# Mutations in a minibinder against the bacterial transcription factor FapR

The binder covered a surface of FapR where a helix bearing methionine, tyrosine and leucine lay beside strands and loops carrying histidines and basic residues. All structures and binding outcomes here came from computational prediction, and none was measured experimentally.

FapR sequence: MSGKIVKKTERHRLLLEAIQKNPFITDEELAEILQVSIPTIRLDRLELSIPEVRKRTREMASHFFGVSQSLGAQEIVGEIIEIEPGKRGLSLLETDQSMCLQKCNIIRGHIIFAQANSLANAIVDVQVALTGKTEFTFLRTVRAGEKLIAKAQVLEKKGHRFFIEVVVRSKEEIVAKGIFVIHGMTLEMANYLKLLKDEE

Starting binder: HSSTDEELEFIIEILEILKELADDASEEITEKLERLFEMLKEVEESNDEEERERILDKVKEEMKEVAEELIEEEEEEN

Predicted starting complex, target first:
């Protein structure tokens, strides 16, 4: 008796259910569960517009924990892992030689600052975030190849100001930290403020 | 809600942001901002719609002047 051939429509339904149940499921695991070849799973994913597991994991984490309301992906230094708007966020920066000082294997400080600052702006839960005052401390040098995890947390909101702590780590070691005062406003408010500055 | 009430609410928010941005500004600029808040309070308390619109228009014009003065003050310090 054959292990039975599942029609494509039923296979697609089962594949969608399996991914819903376990968003981190691999093509290898899907092939085992559905009793088909790995290439068949890949073609099914392509037809269903389902990305591979690494990409799904990244996209699922972004959707599950929210998305930045103030910044697009290209405005962030590093990669967003998690955002809870108005509360906290997490980003990863994989460092390499292009980020180093010309004559040594030390990551330029403004790269580390930019990871922290962009994350602080990204967690503000309005459309426009403007960095105001900052206090930022570099606690040790970072070498190319280190992976930096920035963790941002809103400590307090006063009026339109967000007081945000960012701690940047390599593995278990803090390499930099600071407090960012971010001004949050609607796009309409930001546009009005721009008109006030422009020649009338 | 009238259109004046909606505009008043928006202008209050703008003025609050300006005050936050002007935290280190001169006493002259700070006093002008405080005066503008008082004028907005007069709008809130008035029953005369024509007077409310007149005062609100004046606040908008003076906010523009204060914003320009704030920019000039910061440039002179640099």
């Amino acid at each position: 008796m054959s292990g039975k051939i599942v029609k494509k429509t039923e296979r697609h339904r089962l594949l969608l259910e399996a991914i819903q149940k376990n968003p981190f499921i691999t093509d290898e695991e899907l092939a085992e569960i559905l009793q088909v070849s790995i290439p068949t799973i890949r073609l099914d994913r392509l037809e269903l517009s389902i990305p591979e597991v690494r990409k799904r994991t990244r996209e699922m984490a972004s959707h599950f924990f929210g998305v930045s309301q103030s910044l697009g992906a290209q405005e962030i230094v590093g990669e967003i892992i998690e955002i809870e708007p108005g509360k906290r966020g997490l980003s990863l920066l994989e460092t390499d030689q292009s980020m180093c000082l010309q004559k040594c294997n030390i990551i330029r400080g403004h790269i580390i600052f930019a990871q922290a600052n962009s994350l602080a702006n990204a967690i503000v839960d309005v459309q426009v975030a403007l960095t105001g005052k900052t206090e930022f401390t570099f606690l040790r040098t970072v070498r190319a190849g280190e992976k930096l995890i920035a963790k941002a947390q809103v400590l307090e909101k006063k009026g339109h100001r967000f007081f945000i702590e960012v701690v940047v780590r390599s593995k278990e070691e803090i390499v930099a930290k600071g407090i960012f005062v971010i001004h949050g406003m609607t796009l309409e408010m930001a546009n009005y403020l721009k008109l006030l500055k422009d020649e009338e | 809600h009238s259109s004046t009430d909606e505009e008043l609410e928006f202008i209050i928010e703008i003025l609050e942001i300006l005050k936050e941005l002007a935290d280190d500004a001169s006493e002259e600029i700070t006093e002008k901002l405080e005066r503008l808040f008082e004028m907005l309070k007069e709008v809130e308390e008035s029953n005369d719609e024509e007077e409310r619109e007149r005062i609100l228009d004046k606040v908008k014009e003076e906010m523009k002047e204060v914003a320009e003065e704030l920019i000039e003050e910061e440039e002179e310090e640099n």

Below, residues numbered 130 or higher belong to FapR, and all others to the 78-residue binder. The binder's first helix supplied most of the starting interface, with additions from loops and its third helix. Each candidate was made from, and compared with, the incumbent, the best design up to that point.

## Valine in place of Glu20, phenylalanine in place of Ala67

This candidate was predicted to bind more weakly than the starting design and had no reliable pose. Glu20 had hydrogen-bonded to the His160 backbone, which a valine side chain cannot do. Ala67 had rested on Leu196, where a ring may have been too bulky.

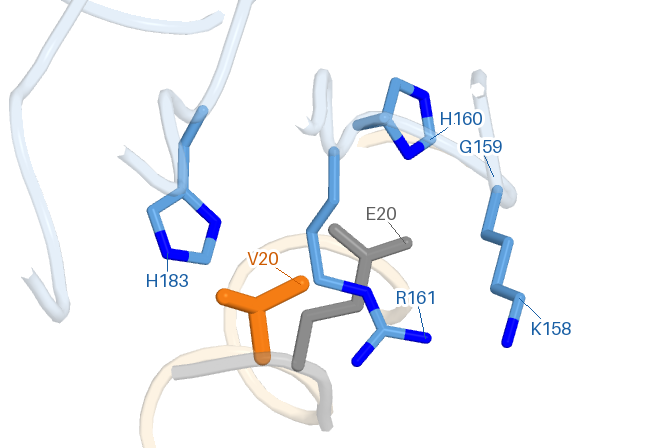
Valine in place of Glu20 near His160 and Arg161, overlaid on the earlier pose, with the old side chain gray, the new orange and target residues blue. Dashes in these pictures mark polar contacts in a single prediction; some don't hold up in repeat predictions, and the text doesn't count them.

## Aspartate in place of both Ile11 and Glu13

The predicted effect was negative, and the binder's placement became uncertain. Ile11 had lain against Tyr192, while Glu13 had hydrogen-bonded to His160 and touched Met189. A charge beside the tyrosine ring may have been costly, although the mutations were not separated.

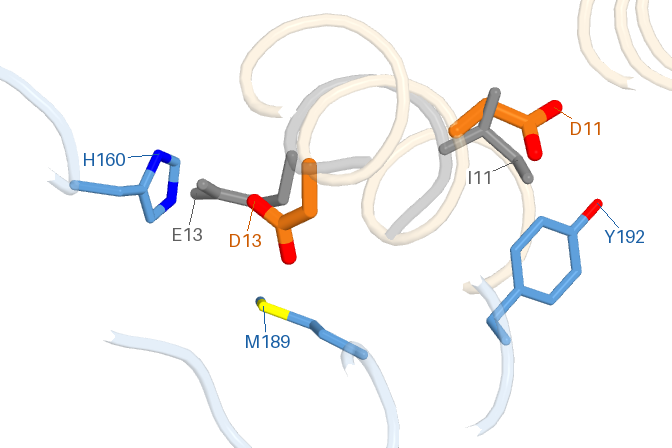
Aspartate in place of Ile11 and Glu13, overlaid near His160, Met189 and Tyr192.

## Leucine in place of Phe10, arginine in place of Lys64

The calculation disfavored this pair and settled on no clear pose. Phe10 had covered Glu188, Met189 and Tyr192, and Lys64 had formed a salt bridge with Glu200. Arginine retained the charge, so poorer coverage by leucine was one possible cause.

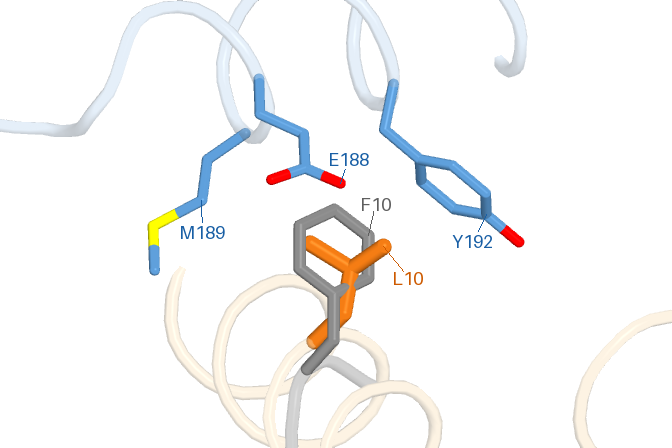
Leucine in place of Phe10, overlaid near Glu188, Met189 and Tyr192.

## Valine in place of Ile11

This single mutation was computed to be unfavorable, again without a dependable pose. Removing one methylene group may have loosened the packing against Tyr192 in this design.

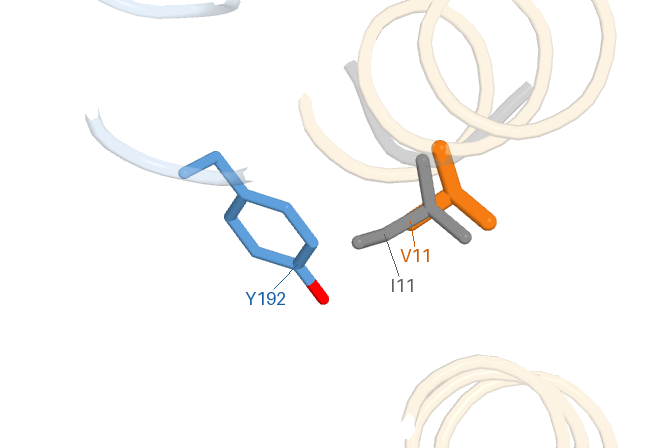
Valine in place of Ile11 beside Tyr192.

## Aspartate in place of both Glu13 and Asn47

The candidate was inferior by the score and could not be placed with confidence. Aspartate shortened the side chain that had reached His160 and Met189, whereas Asn47, in a loop, had made no lasting target contact. The cause remained unresolved.

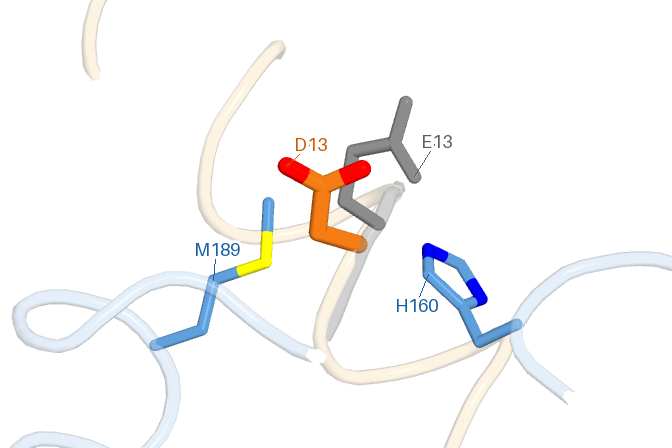
Aspartate in place of Glu13, overlaid near His160 and Met189.

## Glutamine in place of Ile17, phenylalanine in place of Glu68

Binding was predicted to weaken, and no trustworthy pose emerged. Ile17 had nestled among His160, Met185 and Met189, while Glu68 had only grazed Leu196. A polar amide probably suited the methionine-lined site poorly.

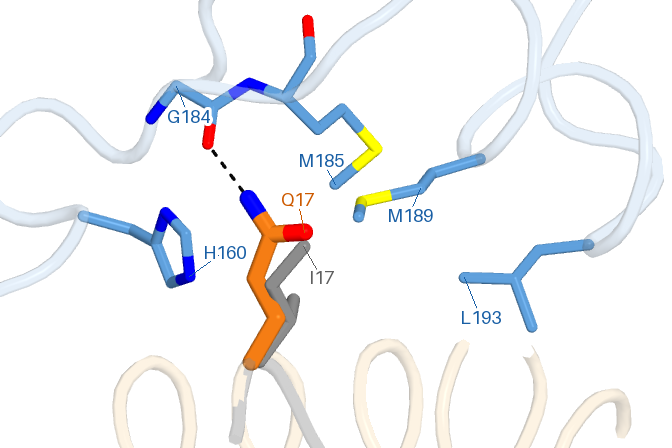
Glutamine in place of Ile17 near His160, Met185 and Met189.

## Phenylalanine in place of Ile17

This candidate was predicted to bind more tightly and became the incumbent. The ring kept isoleucine's contacts with His160, Met185 and Met189 and extended to His183 and Leu193, suggesting that it filled the site more completely. The pose shifted, and Glu16 and Ile71 lost their packing against His160 and Lys197, respectively.

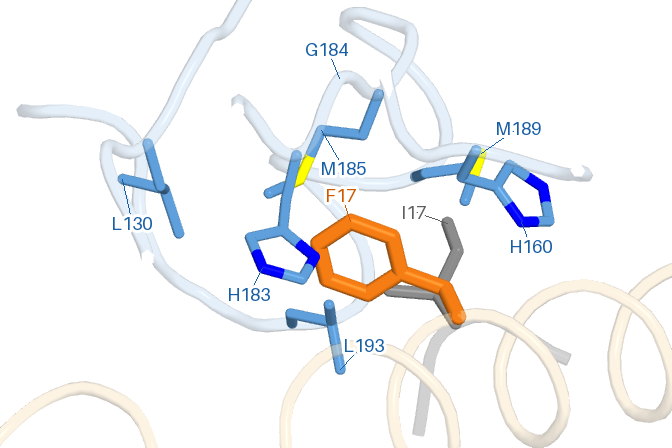
Phenylalanine in place of Ile17 among His160, His183, Met185, Met189 and Leu193.

## Glutamine in place of both Glu20 and Lys64

The predicted effect was negative. Gln20 kept the hydrogen bond to the His160 backbone and the contact with Arg161, but lost the bond to the histidine side chain and the packing on Gly159 and His160. Lys64, which in the shifted pose had lain on Tyr192 near the like-charged Lys194, gave way to an amide bonded to the Tyr192 backbone. The losses at position 20 seemed the likelier cause.

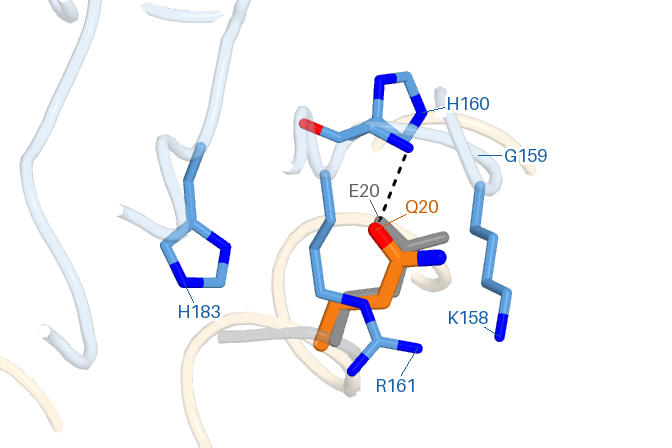
Glutamine in place of Glu20 near Gly159, His160 and Arg161.

## Glutamine in place of both Leu21 and Asp23

This pair was strongly disfavored by the calculation, which gave no credible pose. Leu21 had offered His183 a nonpolar surface, and Asp23 had formed a salt bridge with Lys133. Glutamine, polar but uncharged, could reproduce neither role well.

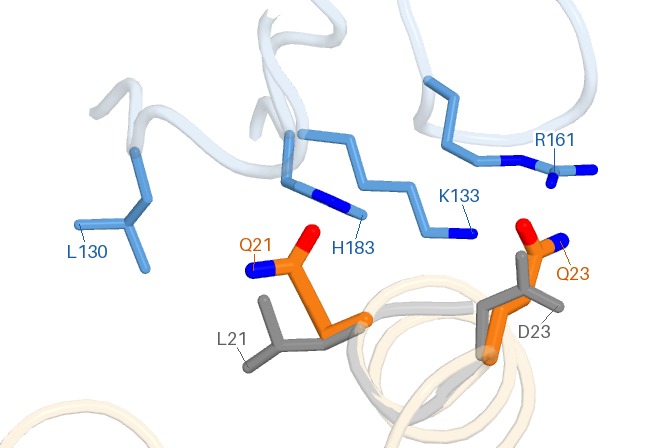
Glutamine in place of Leu21 and Asp23, overlaid near Lys133 and His183.

## Methionine in place of Phe10, aspartate in place of Glu13

Predicted binding was essentially unchanged, and the incumbent stayed. Met10 covered Glu188, Met189 and Tyr192 as the ring had. Asp13 kept the hydrogen bond to His160 but no longer packed against it or Met189. New contacts elsewhere, including a hydrogen bond from Glu7 to Tyr192, may have offset the losses.

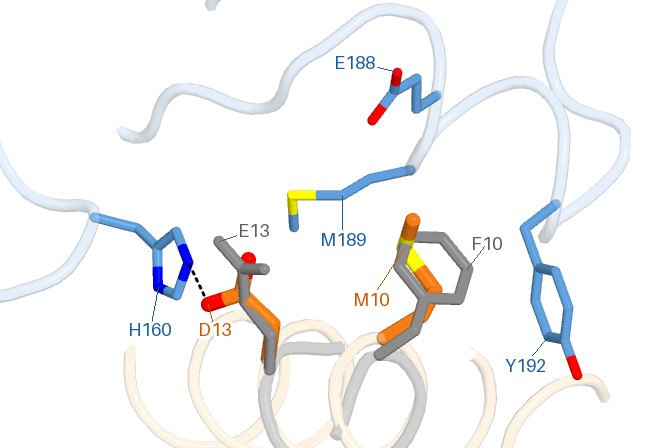
Methionine in place of Phe10 and aspartate in place of Glu13, near His160, Glu188, Met189 and Tyr192.

## Aspartate in place of Glu13, phenylalanine in place of Ile71

The candidate was superior by the score, and both mutations were carried forward. Asp13 again kept only its hydrogen bond to His160. Phe71, in the loop after the third helix, lay on Leu195 as isoleucine had. Its broader nonpolar face may have helped, but the contacts did not establish this.

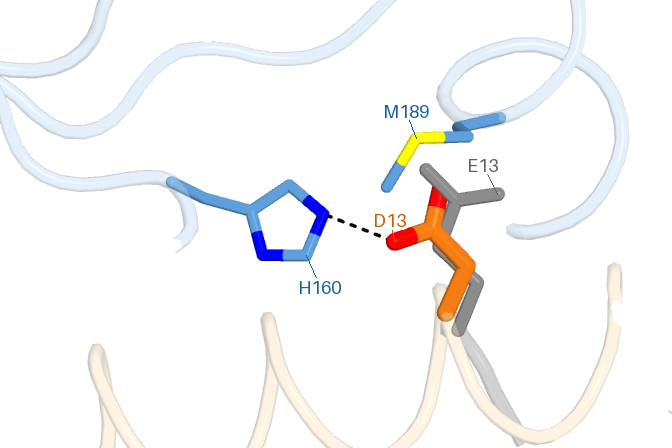
Aspartate in place of Glu13 near His160 and Met189.

## Valine in place of Ile14, glutamine in place of Lys64

These mutations were computed to be favorable and joined the incumbent. Val14 preserved the contacts with Met189, Tyr192 and Leu193. Where lysine had by now only brushed Tyr192, Gln64 packed against it and hydrogen-bonded to its backbone, while Glu20 gained a bond to His160. A neutral amide plausibly suited the neighborhood of Lys194, though its contribution was not isolated.

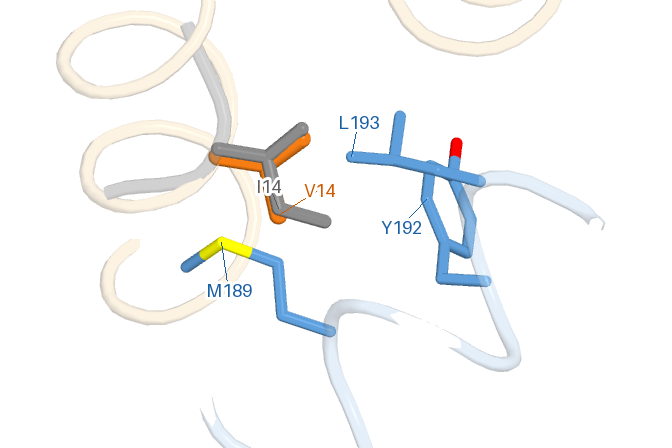
Valine in place of Ile14 against Met189, Tyr192 and Leu193.

## Methionine in place of both Glu7 and Phe10

Weaker binding was predicted. Glu7 had lacked a stable contact, and Met7 hardly reached Tyr192, while Met10 kept the ring's partners. Despite some gains elsewhere, Val14 and Gln64 stopped packing on Tyr192 and Glu20 lost a bond to His160, which may have accounted for the decline.

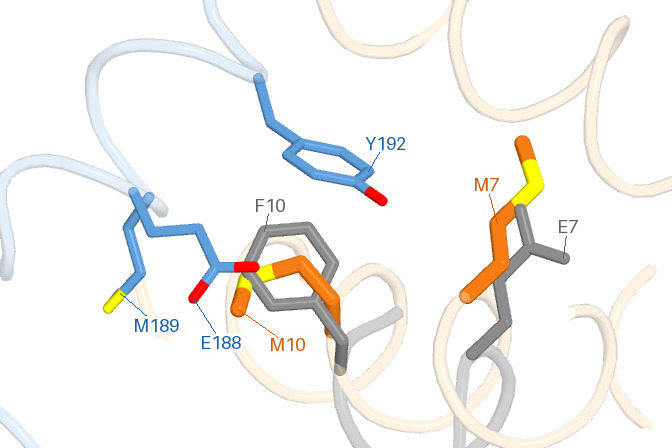
Methionine in place of Glu7 and Phe10, near Glu188, Met189 and Tyr192.

## Methionine in place of Phe10, isoleucine in place of Leu36

The predicted effect was strongly negative. Met10 retained the local contacts, and neither residue at position 36, in the second helix, engaged FapR steadily. Hydrogen bonds from Glu20 to His160 and from Gln64 to the Tyr192 backbone disappeared. The β-branched isoleucine may have disturbed the binder's own helical packing.

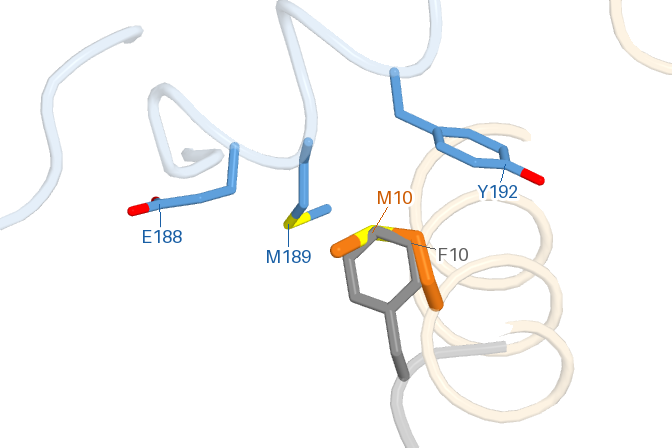
Methionine in place of Phe10 near Glu188, Met189 and Tyr192.

## Methionine in place of Phe10, glutamine in place of Glu16

The calculation disfavored this candidate. Met10 held the same partners, Gln16 packed on His160 where glutamate had only skimmed it, and Glu20 traded a bond to His160 for a salt bridge with Arg161. Phe17 moved from Leu193 toward Gly184, and Gln64 lost its packing on Tyr192. This mixed exchange offered no clear explanation.

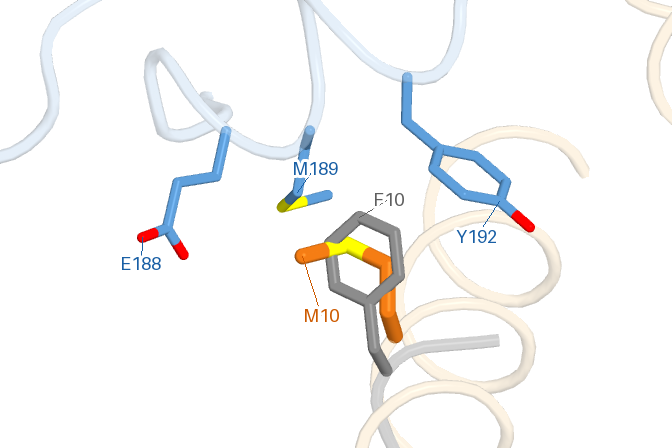
Methionine in place of Phe10 beside Glu188, Met189 and Tyr192.

## Valine in place of Phe10, arginine in place of Lys60

This candidate was predicted to bind much more weakly. Val10 still touched Glu188 and Tyr192 but not Met189, probably because it was too short. Arg60, in the third helix, lost lysine's faint contact with Tyr192. Although Glu7 engaged Tyr192, side-chain bonds from Asp13 and Glu20 to His160 vanished, as did the salt bridge between Asp24 and Lys133.

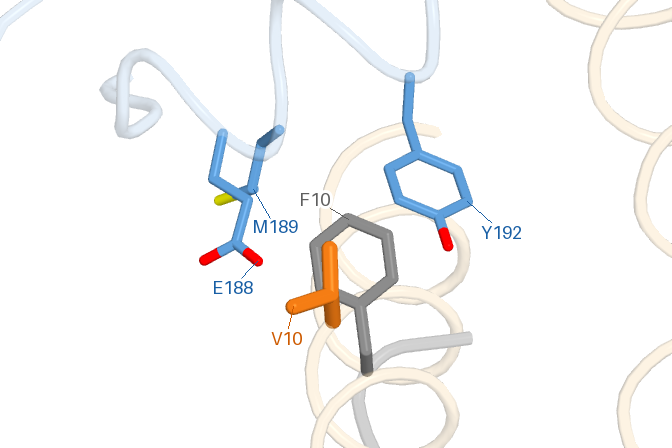
Valine in place of Phe10 near Glu188, Met189 and Tyr192.

## Methionine in place of Phe10, alanine in place of Ile11

The predicted effect was positive, and both mutations were kept. Met10 maintained the ring's contacts, while Ala11 largely withdrew from Tyr192. Lys60 now packed on that tyrosine and Gln64 on Leu193, although Phe17 left Leu193, Glu20 lost a bond to His160 and Gln64 lost its packing on Tyr192. Similar shifts had accompanied Met10 in inferior candidates, so the contacts did not explain the gain. Since valine at position 11 had been unfavorable in the starting design, the effect of a smaller residue there may have depended on context.

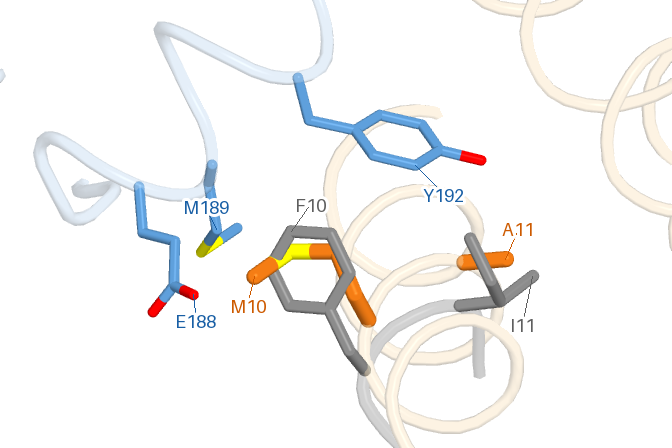
Methionine in place of Phe10 and alanine in place of Ile11, near Glu188, Met189 and Tyr192.

## The final design and the preferences of FapR

That last candidate was the best overall. It carried Met10, Ala11, Asp13, Val14, Phe17, Gln64 and Phe71, had a confidently modelled interface, and was predicted to bind far more tightly than the starting design.

Final binder: HSSTDEELEMAIDVLEFLKELADDASEEITEKLERLFEMLKEVEESNDEEERERILDKVKEEMQEVAEELFEEEEEEN

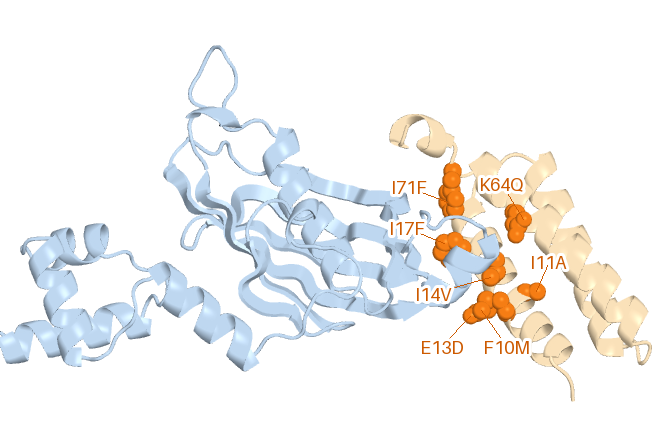
The final complex, with FapR pale blue, the binder pale orange and side chains that differ from the start as orange spheres.

The predictions favored a nonpolar stripe along the first helix. Phenylalanine at position 17, among His160, His183 and the target's methionines, gave the only gain traceable to a single mutation. Position 10 suited phenylalanine or, in some combinations, methionine, both of which reached Met189. Val14 and Leu18 covered the target helix, and Leu21 covered His183.

Around this stripe, the favored design had acidic side chains at position 20, beside His160 and Arg161, and at positions 23 and 24, facing Lys133. A neutral amide at 64 bonded to the Tyr192 backbone, Lys60 and Met63 lay on that tyrosine, and an aromatic ring at 71 covered Leu130 and Leu195.

On evidence drawn from paired mutations, the predictions argued against polar residues at 17 or 21, branched aliphatic residues at 10, a negative charge at 11, and removal of the acids at 20 or 23.